# Fitting a nanobody to a putative gamma-glutamylcyclotransferase

A glutamate sits beside two tyrosines, an isoleucine and a threonine on a putative gamma-glutamylcyclotransferase from Christiangramia, forming a pocket that is part acidic and part greasy. Our binder, a 114-residue nanobody, reaches into it with its CDR3 loop, while CDR1, CDR2 and the framework rest against nearby helices. All structures and binding effects here are computed, and it would take experiments to confirm them.

Target sequence: MENLFVYGTLRDEKIRQNIFGRRIKGREDLLAGYEKYSIRIPDNSSGNFYPAIRPSKKEKSTVKGMVLRLKEEELSMADSYEGNSYFREKLKLQSGIIAWAYIGKK

Starting nanobody: QVQLQESGGGLVQAGGSLRLSCAASGSIPGINSQGWYRQAPGKQREFVAISKADKLIAAGSVKGRFTISRDNAKNTVYLQMNSLEPEDTAVYYCNVMKGKLMYWGQGTQVTVSA

Folding the sequences together gives this model.
């Protein structure tokens, strides 16, 4: 089992059910030292804007999200869903939980 | 828009094999992955296998029996299903993830008789 901190579209239970084929409940948590921003991903004719995170110069800057407990294969499916606009790192959340998080490449 | 066309389903006896194919057409640039899900009657749709860039990933329940492969020139993925069991009976759906969107085929029925 792996922990994944999600702060964007994976917070939506419908999206998780479509990707993972099961109900996965999240636990609310915070990530300090990061800030949210928007990236454009050309996934339709106009493209859409999606949340991403990056390290913040402000140590008190926080990102609100939730922690999912995933099987190893489910983490791979999340990688497929997030695509090449993000990379993931293990980070320590304010709760003390160590979780993967998707970081914007740009 | 991405359009998906599945083929290769049918009726087979337990222990037998089938090969499914899924061709993607339309707006191909930006596809993250292409793969297979399945849904048995009365159950939720479940992951079967996915082709992502340089990785081929199969669900634990079918690992060793099902193999996914890809023909990039045809934008087509294949699912080779061996040692089929009655529990594999389901509608098999092709899936494409492009950006943060998911596209689905119409489904192809696979029925495995005892």
């Amino acid at each position: 089992m792996e922990n994944l901190f999600v702060y964007g579209t994976l917070r939506d239970e419908k999206i998780r059910q479509n990707i993972f084929g099961r109900r996965i409940k999240g636990r609310e948590d915070l990530l300090a030292g990061y800030e949210k921003y928007s990236i454009r991903i050309p996934d339709n004719s106009s493209g859409n804007f999606y949340p991403a995170i990056r390290p913040s110069k402000k140590e008190k800057s926080t990102v609100k999200g939730m922690v999912l407990r995933l099987k190893e294969e489910e983490l791979s499916m999340a990688d497929s869903y997030e695509g090449n606009s993000y990379f993931r790192e293990k980070l320590k959340l304010q709760s003390g939980i160590i979780a993967w998080a998707y970081i914007g490449k740009k | 828009q991405v359009q998906l066309q599945e083929s290769g389903g049918g009726l087979v006896q337990a222990g037998g094999s089938l090969r499914l194919s899924c061709a993607a057409s339309g707006s191909i640039p930006g596809i993250n992955s292409q793969g297979w899900y399945r849904q048995a009657p009365g159950k939720q749709r479940e992951f079967v296998a996915i082709s992502k860039a340089d990785k081929l990933i199969a669900a634990g329940s079918v690992k060793g029996r099902f193999t996914i492969s890809r023909d990039n020139a045809k934008n087509t993925v294949y699912l080779q299903m061996n040692s089929l069991e009655p529990e594999d009976t389901a509608v098999y759906y092709c899936n494409v993830m492009k950006g943060k969107l998911m596209y689905w085929g119409q489904g192809t029925q696979v029925t495995v008789s005892a």

Residues are numbered sequentially along each chain, without an antibody numbering scheme. Each trial mutates the parent sequence, meaning the best nanobody so far.

## The CDR3 tip and the target's Asp43 loop

Trial 1 combines S33L in CDR1 with G99R and L101R in CDR3. The binder's Ser33 grazes the target's Ser80, its Gly99 skims the target's Ile41, Asp43 and Tyr81, and its Leu101 rests on Asp43. Computed binding goes down sharply, and the model cannot place the nanobody reliably. Arginines might seem good partners for an aspartate, but the added bulk may not fit.

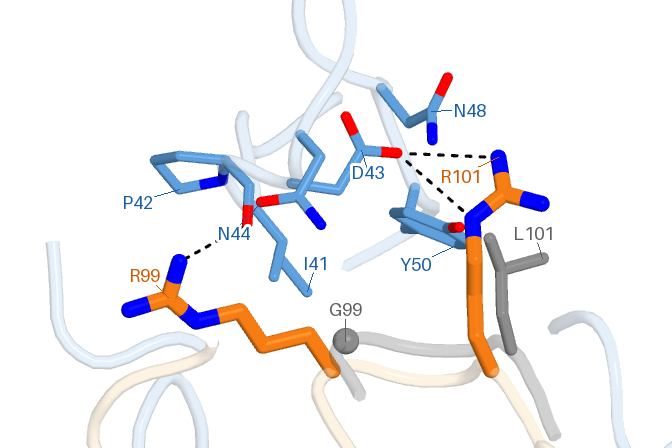
G99R and L101R near the target's Ile41, Asp43 and Tyr50, with old side chains gray, new ones orange and target residues blue. Here and below, any dashes link polar atoms that lie close in one sampled model; the text follows the consensus of the predictions, so the two can differ.

Trial 2 makes S33R, K52P and G99E, changing the same serine and glycine along with CDR2's Lys52, which lies against the target's Asp79 and Ser80. Predicted affinity is about the same, so the parent sequence stays. The new glutamate hydrogen-bonds to the target's Asn44 and Asn84, and the arginine meets Ser80. The proline keeps little contact, however, and the binder's Lys98 and Leu101 leave the target's Asp43. Gains and losses may cancel.

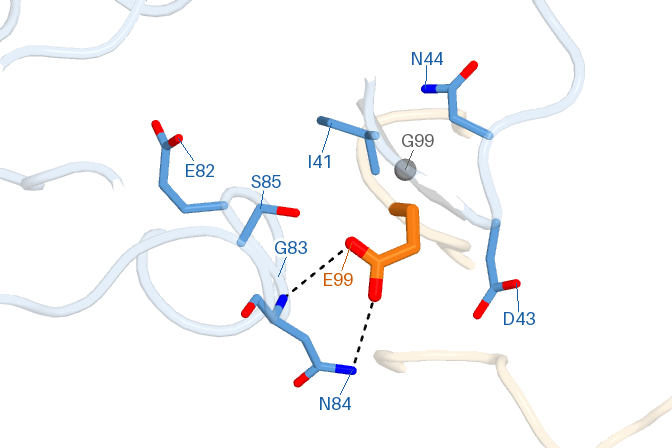
G99E with the target's Ile41, Asp43, Asn44 and Asn84.

## CDR2 along the target's helix

Trial 3 pairs K52R with A58Y. The old lysine contacts the target's Asp79 and Ser80, while the alanine only brushes Glu73. This variant is more likely to bind, by the model, and becomes the parent sequence. Both new residues keep the same partners, so the contacts leave the gain unexplained, though arginine's broad, positive tip plausibly suits a serine and an aspartate.

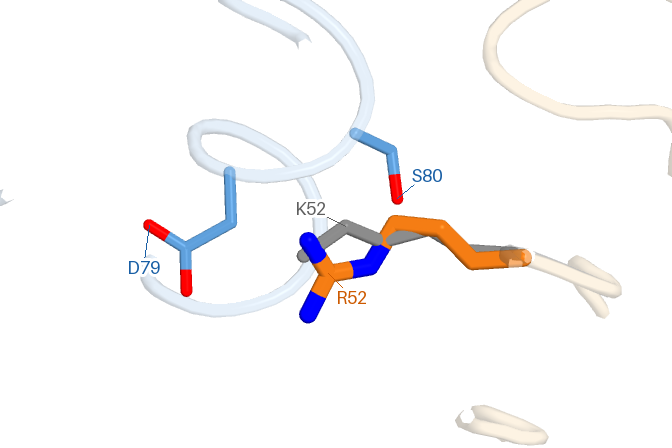
K52R beside the target's Asp79 and Ser80.

In trial 4, I57G removes a CDR2 side chain that leans on the target's Ser76, and G99I replaces the lightly touching CDR3 glycine. Predicted affinity is lower. Position 57 loses contact, and although the new isoleucine meets the target's Ile41 and Gly83, the binder's Lys100 loses its backbone hydrogen bond to Asp43. Lost helix packing or a nudged CDR3 could be responsible.

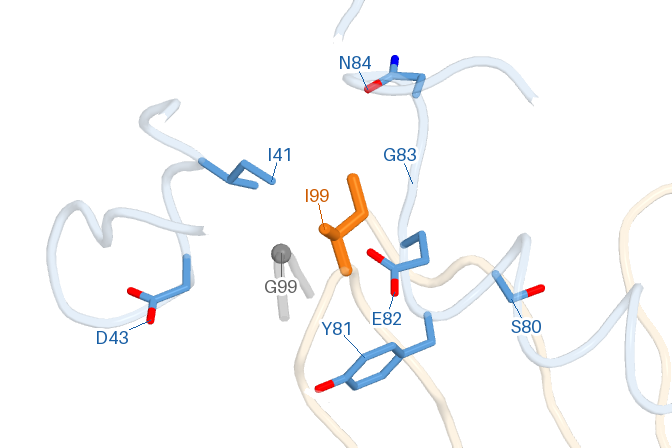
G99I among the target's Ile41, Asp43 and Gly83.

## The pocket around the target's Glu82

Trial 5 brings I50Y and K100I. The binder's Ile50 has only glancing contact with the target's Met77 and Ser80. Its Lys100 fills the pocket, lying along the target's Ile41, Tyr50 and Tyr81, hydrogen-bonding to Thr9 and forming a salt bridge with Glu82. The variant is far less likely to bind, by the model, and has no dependable pose. Isoleucine cannot make the lysine's polar side-chain contacts, and the tyrosine may crowd the helix.

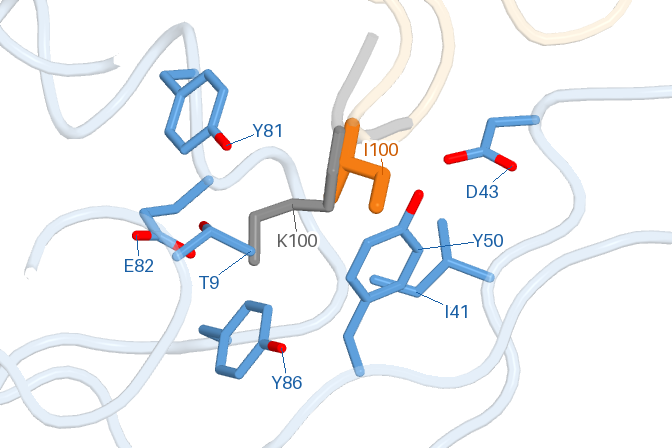
K100I laid onto the parent's pose, among the target's Thr9, Tyr50, Tyr81 and Glu82.

Trial 6 tries Y58I, G99K and L101Y, replacing a tyrosine at the fringe of the target's Glu73 and the glycine and leucine beside its Asp43. Computed binding goes down. The new lysine hydrogen-bonds to the target's Pro42 backbone and the new tyrosine to Asn48, but the binder's Lys100 again loses its backbone bond to Asp43. Extra hydrogen bonds may not pay for reseating the loop.

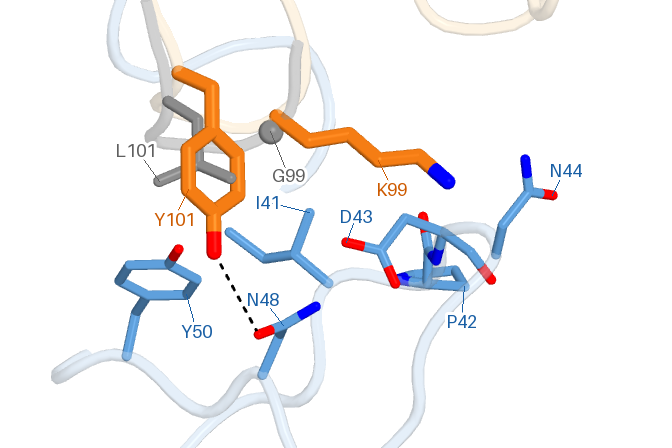
G99K and L101Y near the target's Pro42, Asp43 and Asn48.

Trial 7 applies R52K, G99P and K100E, altering the arginine on the target's Asp79 and Ser80, the CDR3 glycine and the pocket lysine. Predicted affinity is lower than the parent's. The restored Lys52 bonds to the backbone of the target's Ser76, and the proline settles against Ile41, Asp43 and Gly83. The new glutamate hydrogen-bonds to the target's Thr9 and Tyr81, but puts a negative charge close to Glu82, a likely cost.

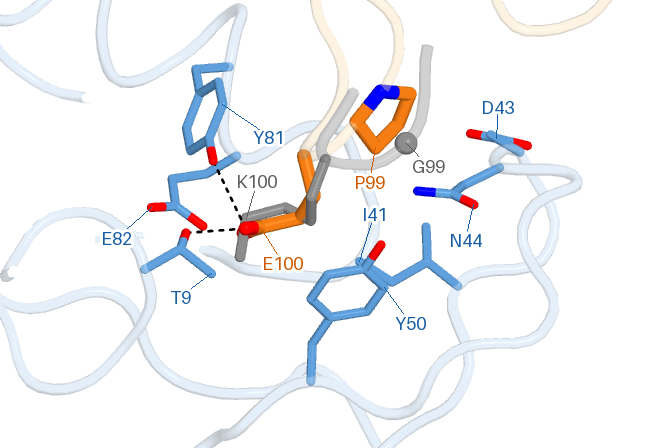
K100E and G99P with the target's Thr9, Asp43, Tyr81 and Glu82.

## The face formed by the target's Ser80 and Tyr81

Trial 8 introduces S33A, I57T and M97F. The serine grazes the target's Ser80, the isoleucine sits on Ser76, and CDR3's methionine covers Ser80 and Tyr81. Computed binding goes up, and all three mutations are carried forward. Alanine now packs against the target's Ser80, threonine spans Glu73 and Ser76, and phenylalanine keeps the methionine's partners. A rigid ring may cover that face better, though the credit cannot be divided.

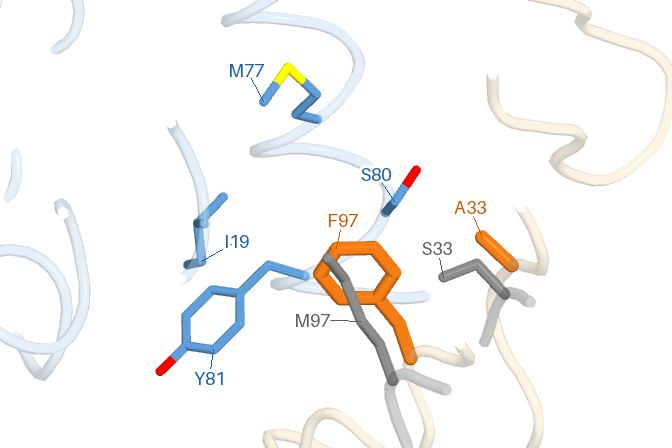
M97F and S33A near the target's Met77, Ser80 and Tyr81.

Trial 9 consists of P29S, L101Q and M102D. CDR1's proline makes no lasting contact, the leucine rests on the target's Asp43, and the methionine lies against Asn18 and Ile19. Predicted affinity is much lower. The glutamine hydrogen-bonds to the target's Tyr50 and the aspartate to Asn18, but position 102 no longer covers Ile19. The binder's Arg52 also loses a salt bridge to the target's Asp79. Swapping a greasy contact for a charge is a plausible culprit.

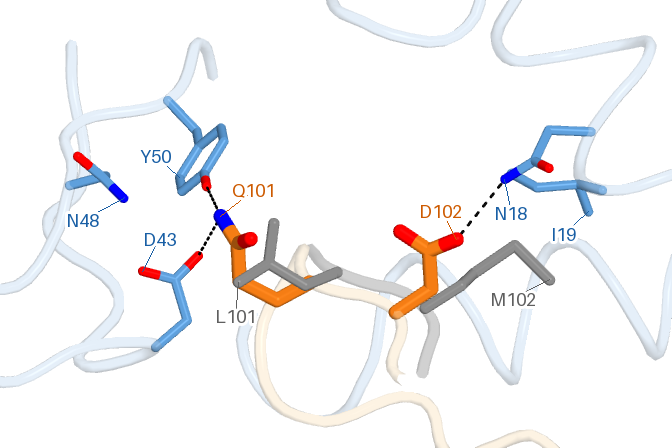
L101Q and M102D with the target's Asn18, Ile19, Asp43 and Tyr50.

## The pocket and its rim

Trial 10 makes I50H, K98Q and K100N. The isoleucine just reaches the target's Ser80, Lys98 has no steady partner in this parent, and Lys100 pairs with the target's Glu82. By the model, the result is much less likely to bind. Histidine gains a hydrogen bond to the target's Ser76, and glutamine brushes Asp43. Asparagine still meets the pocket's tyrosines but misses Ile41 and Glu82, probably because it is short and uncharged.

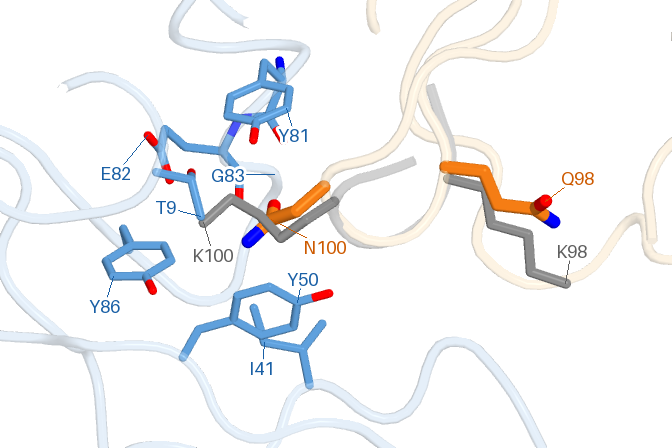
K100N and K98Q with the target's Ile41, Tyr50, Tyr81 and Glu82.

Trial 11 changes the same two lysines, one idle and one in the pocket, through K98T and K100F. Computed binding goes down steeply. Threonine only skims the target's Asn44, whereas phenylalanine contacts Ile41, Tyr50, Tyr81, Glu82 and Tyr86. The salt bridge is gone, which suggests that filling the pocket does not replace pairing with its charge.

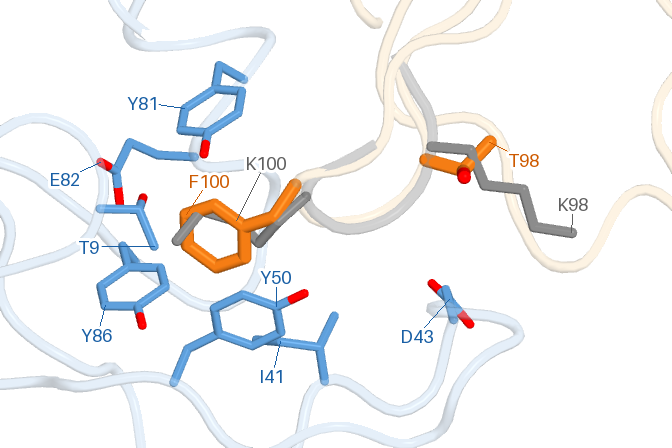
K100F and K98T with the target's Ile41, Tyr50, Tyr81, Glu82 and Tyr86.

Trial 12 combines Q34M, G99A and L101Q. CDR1's glutamine has no steady target contact, while the glycine and leucine flank the pocket lysine near the target's Asp43. Predicted affinity is higher, giving a new parent sequence. Alanine now packs against Asp43, the new glutamine grazes the target's Tyr50, and methionine stays off the interface. The binder's Lys98 gains a salt bridge to Asp43 and its Ser27 a hydrogen bond to Asn44, though its Arg52 loses the bridge to Asp79. A methyl group may be enough to settle CDR3 without crowding it. L101Q also appeared in trial 9, so it probably was not the main problem there.

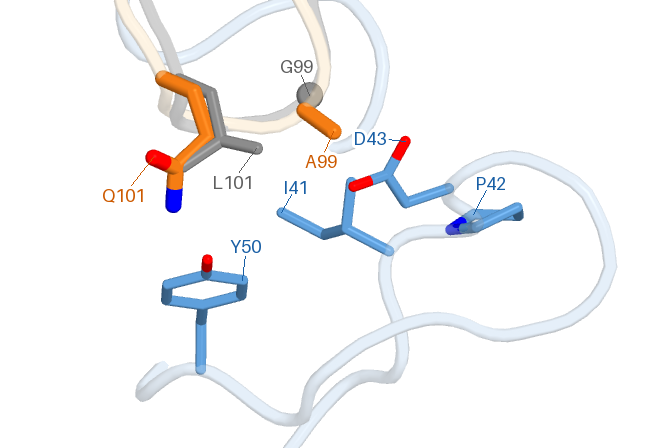
G99A and L101Q beside the target's Ile41, Asp43 and Tyr50.

## From the target's Ser76 to its Glu82

Trial 13 tries R52L, K55Y and F97Y. The arginine lies on the target's Asp79 and Ser80, the lysine hydrogen-bonds to Ser76, and the phenylalanine covers Ser80 and Tyr81. The model finds this variant far less likely to bind. Leucine and Tyr97 keep their predecessors' partners, but Tyr55 loses contact, and the binder's Lys100 gives up its bond to the target's Thr9. Removing two positive charges near an acidic helix may hurt, as may the added hydroxyl at 97.

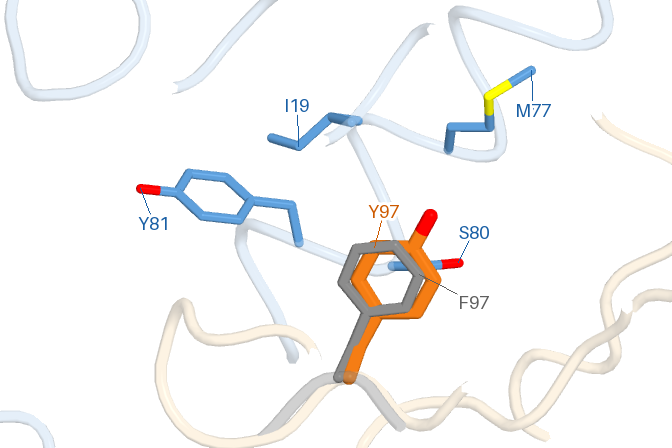
F97Y near the target's Ile19, Met77, Ser80 and Tyr81.

Trial 14 brings R52Q, Y58F and K100L, replacing that arginine, the tyrosine near the target's Glu73 and the pocket lysine. Computed binding goes down. Glutamine hydrogen-bonds to the target's Ser80 but leaves Asp79, and phenylalanine remains peripheral. Leucine packs against the pocket walls without bonding to Thr9 or pairing with Glu82, again pointing to the value of lysine's charged tip.

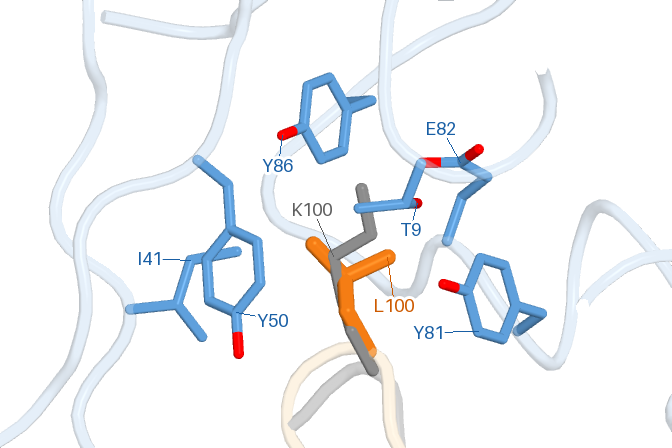
K100L among the target's Thr9, Ile41, Tyr50, Tyr81 and Glu82.

In trial 15, S27A removes a CDR1 hydroxyl bonded to the target's Asn44, and R52I replaces the arginine over Asp79 and Ser80. Predicted affinity is far lower. Alanine scarcely reaches Asn44, isoleucine keeps only Ser80, and the binder's Lys100 loses its bond to the target's Thr9. Polar contacts at the edges may help hold the center in place.

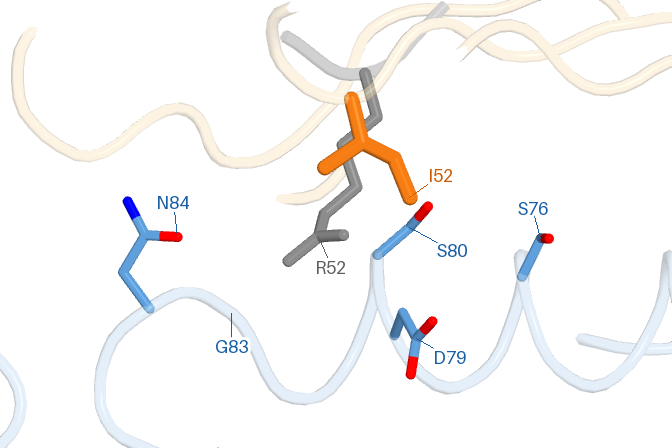
R52I beside the target's Ser76, Asp79 and Ser80.

## CDR3 between the target's Ile19 and Asp43

Trial 16 applies I50Y, M102E and Y103E. The isoleucine brushes the target's Ser80, the methionine covers Asn18 and Ile19, and the tyrosine skims Asp43. Computed binding goes down drastically, and no reliable pose emerges. Both variants carrying I50Y behave this way, and both with an acid at 102 fare poorly. Crowding and negative charge are therefore each suspect.

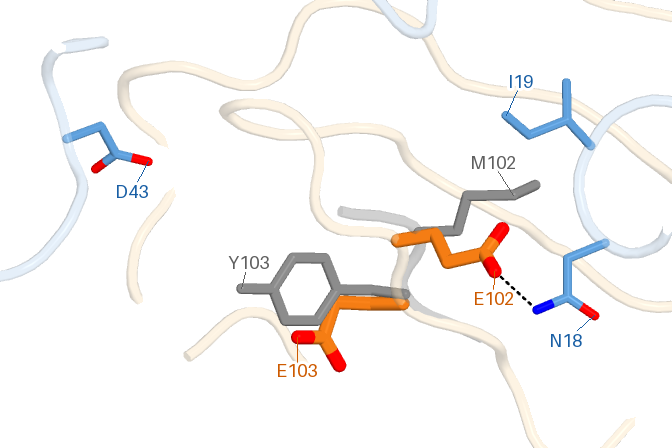
M102E and Y103E near the target's Asn18, Ile19 and Asp43.

Trial 17 makes S27K, F97Y and K98W. The serine and lysine both hydrogen-bond to the target's Asn44, the lysine also pairs with Asp43, and the phenylalanine sits on Ser80 and Tyr81. This nanobody is much less likely to bind, by the model. The new lysine hardly meets Asn44, and tryptophan offers only packing to a polar loop, probably a poor exchange. Tyr97 keeps its partners but, as in trial 13, the binder's Tyr37 stops packing on the target's Ile19.

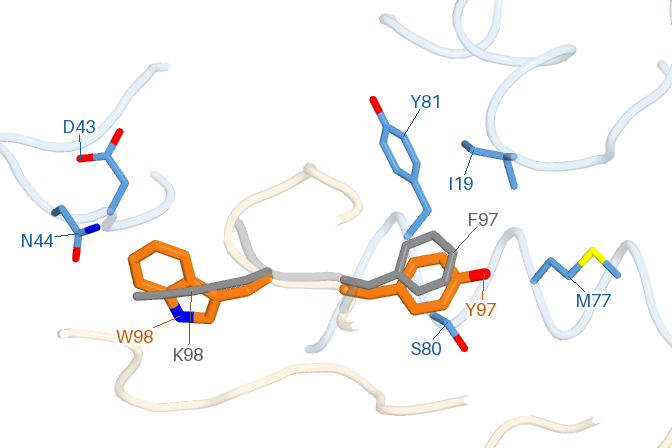
F97Y and K98W with the target's Asp43, Asn44, Ser80 and Tyr81.

Trial 18 pairs R52A with K100P, replacing the arginine on the target's Asp79 and Ser80 and the lysine paired with Glu82. Predicted affinity is far lower, and the model cannot settle on a pose. Both long, positive side chains are gone, and proline may also distort CDR3.

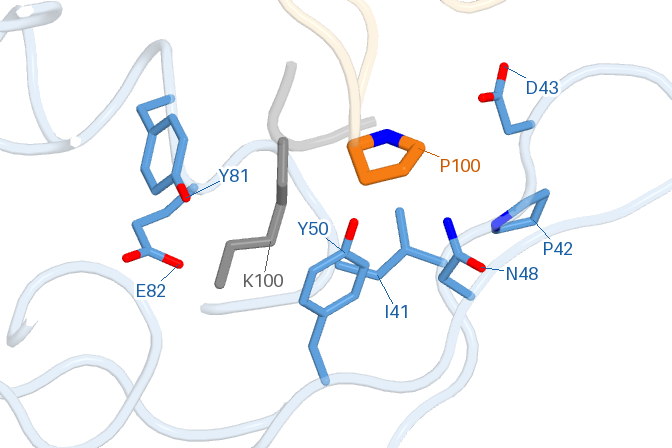
K100P laid onto the parent's pose, near the target's Ile41, Tyr50, Tyr81 and Glu82.

## The whole interface

The best design comes from trial 12 and carries S33A, Q34M, K52R, I57T, A58Y, M97F, G99A and L101Q. Its predicted affinity is far higher than the starting nanobody's, and the model is confident of its interface.

Final nanobody: QVQLQESGGGLVQAGGSLRLSCAASGSIPGINAMGWYRQAPGKQREFVAISRADKLTYAGSVKGRFTISRDNAKNTVYLQMNSLEPEDTAVYYCNVFKAKQMYWGQGTQVTVSA

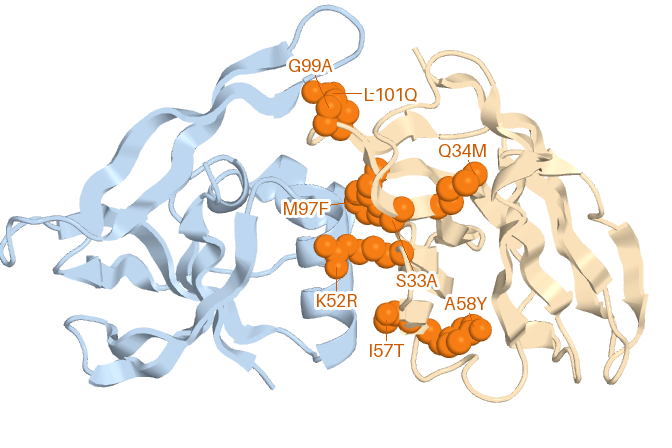
The final complex, with the target pale blue, the binder pale orange and side chains that differ from the start as orange spheres.

Since mutations always came in groups, preferences at single positions are inferences. The predictions most consistently favor lysine at binder position 100, with its chain along the target's Ile41, Tyr50 and Tyr81 and its tip at Thr9 and Glu82. Beside it, they favor a small alanine at 99, plus Lys98 and Ser27 as polar partners for the target's Asp43 and Asn44.

Along the target's helices, they favor nonpolar cover from the binder's Ala33 and Phe97 on Ser80, with Phe97 extending to Tyr81, and from its Met102 on Ile19. The framework's Tyr37 and Phe47 add packing on the target's Ile19 and Met77. CDR2 does best with Arg52 by the target's Asp79, and with Lys55 and Thr57 hydrogen-bonding to Ser76.

The predictions argue against replacing the binder's Lys100, putting rings at 50, acids at 102 or tyrosine at 97, and trading the polar side chains at 27, 52 and 98 for greasy ones. Larger residues at 99 at best break even.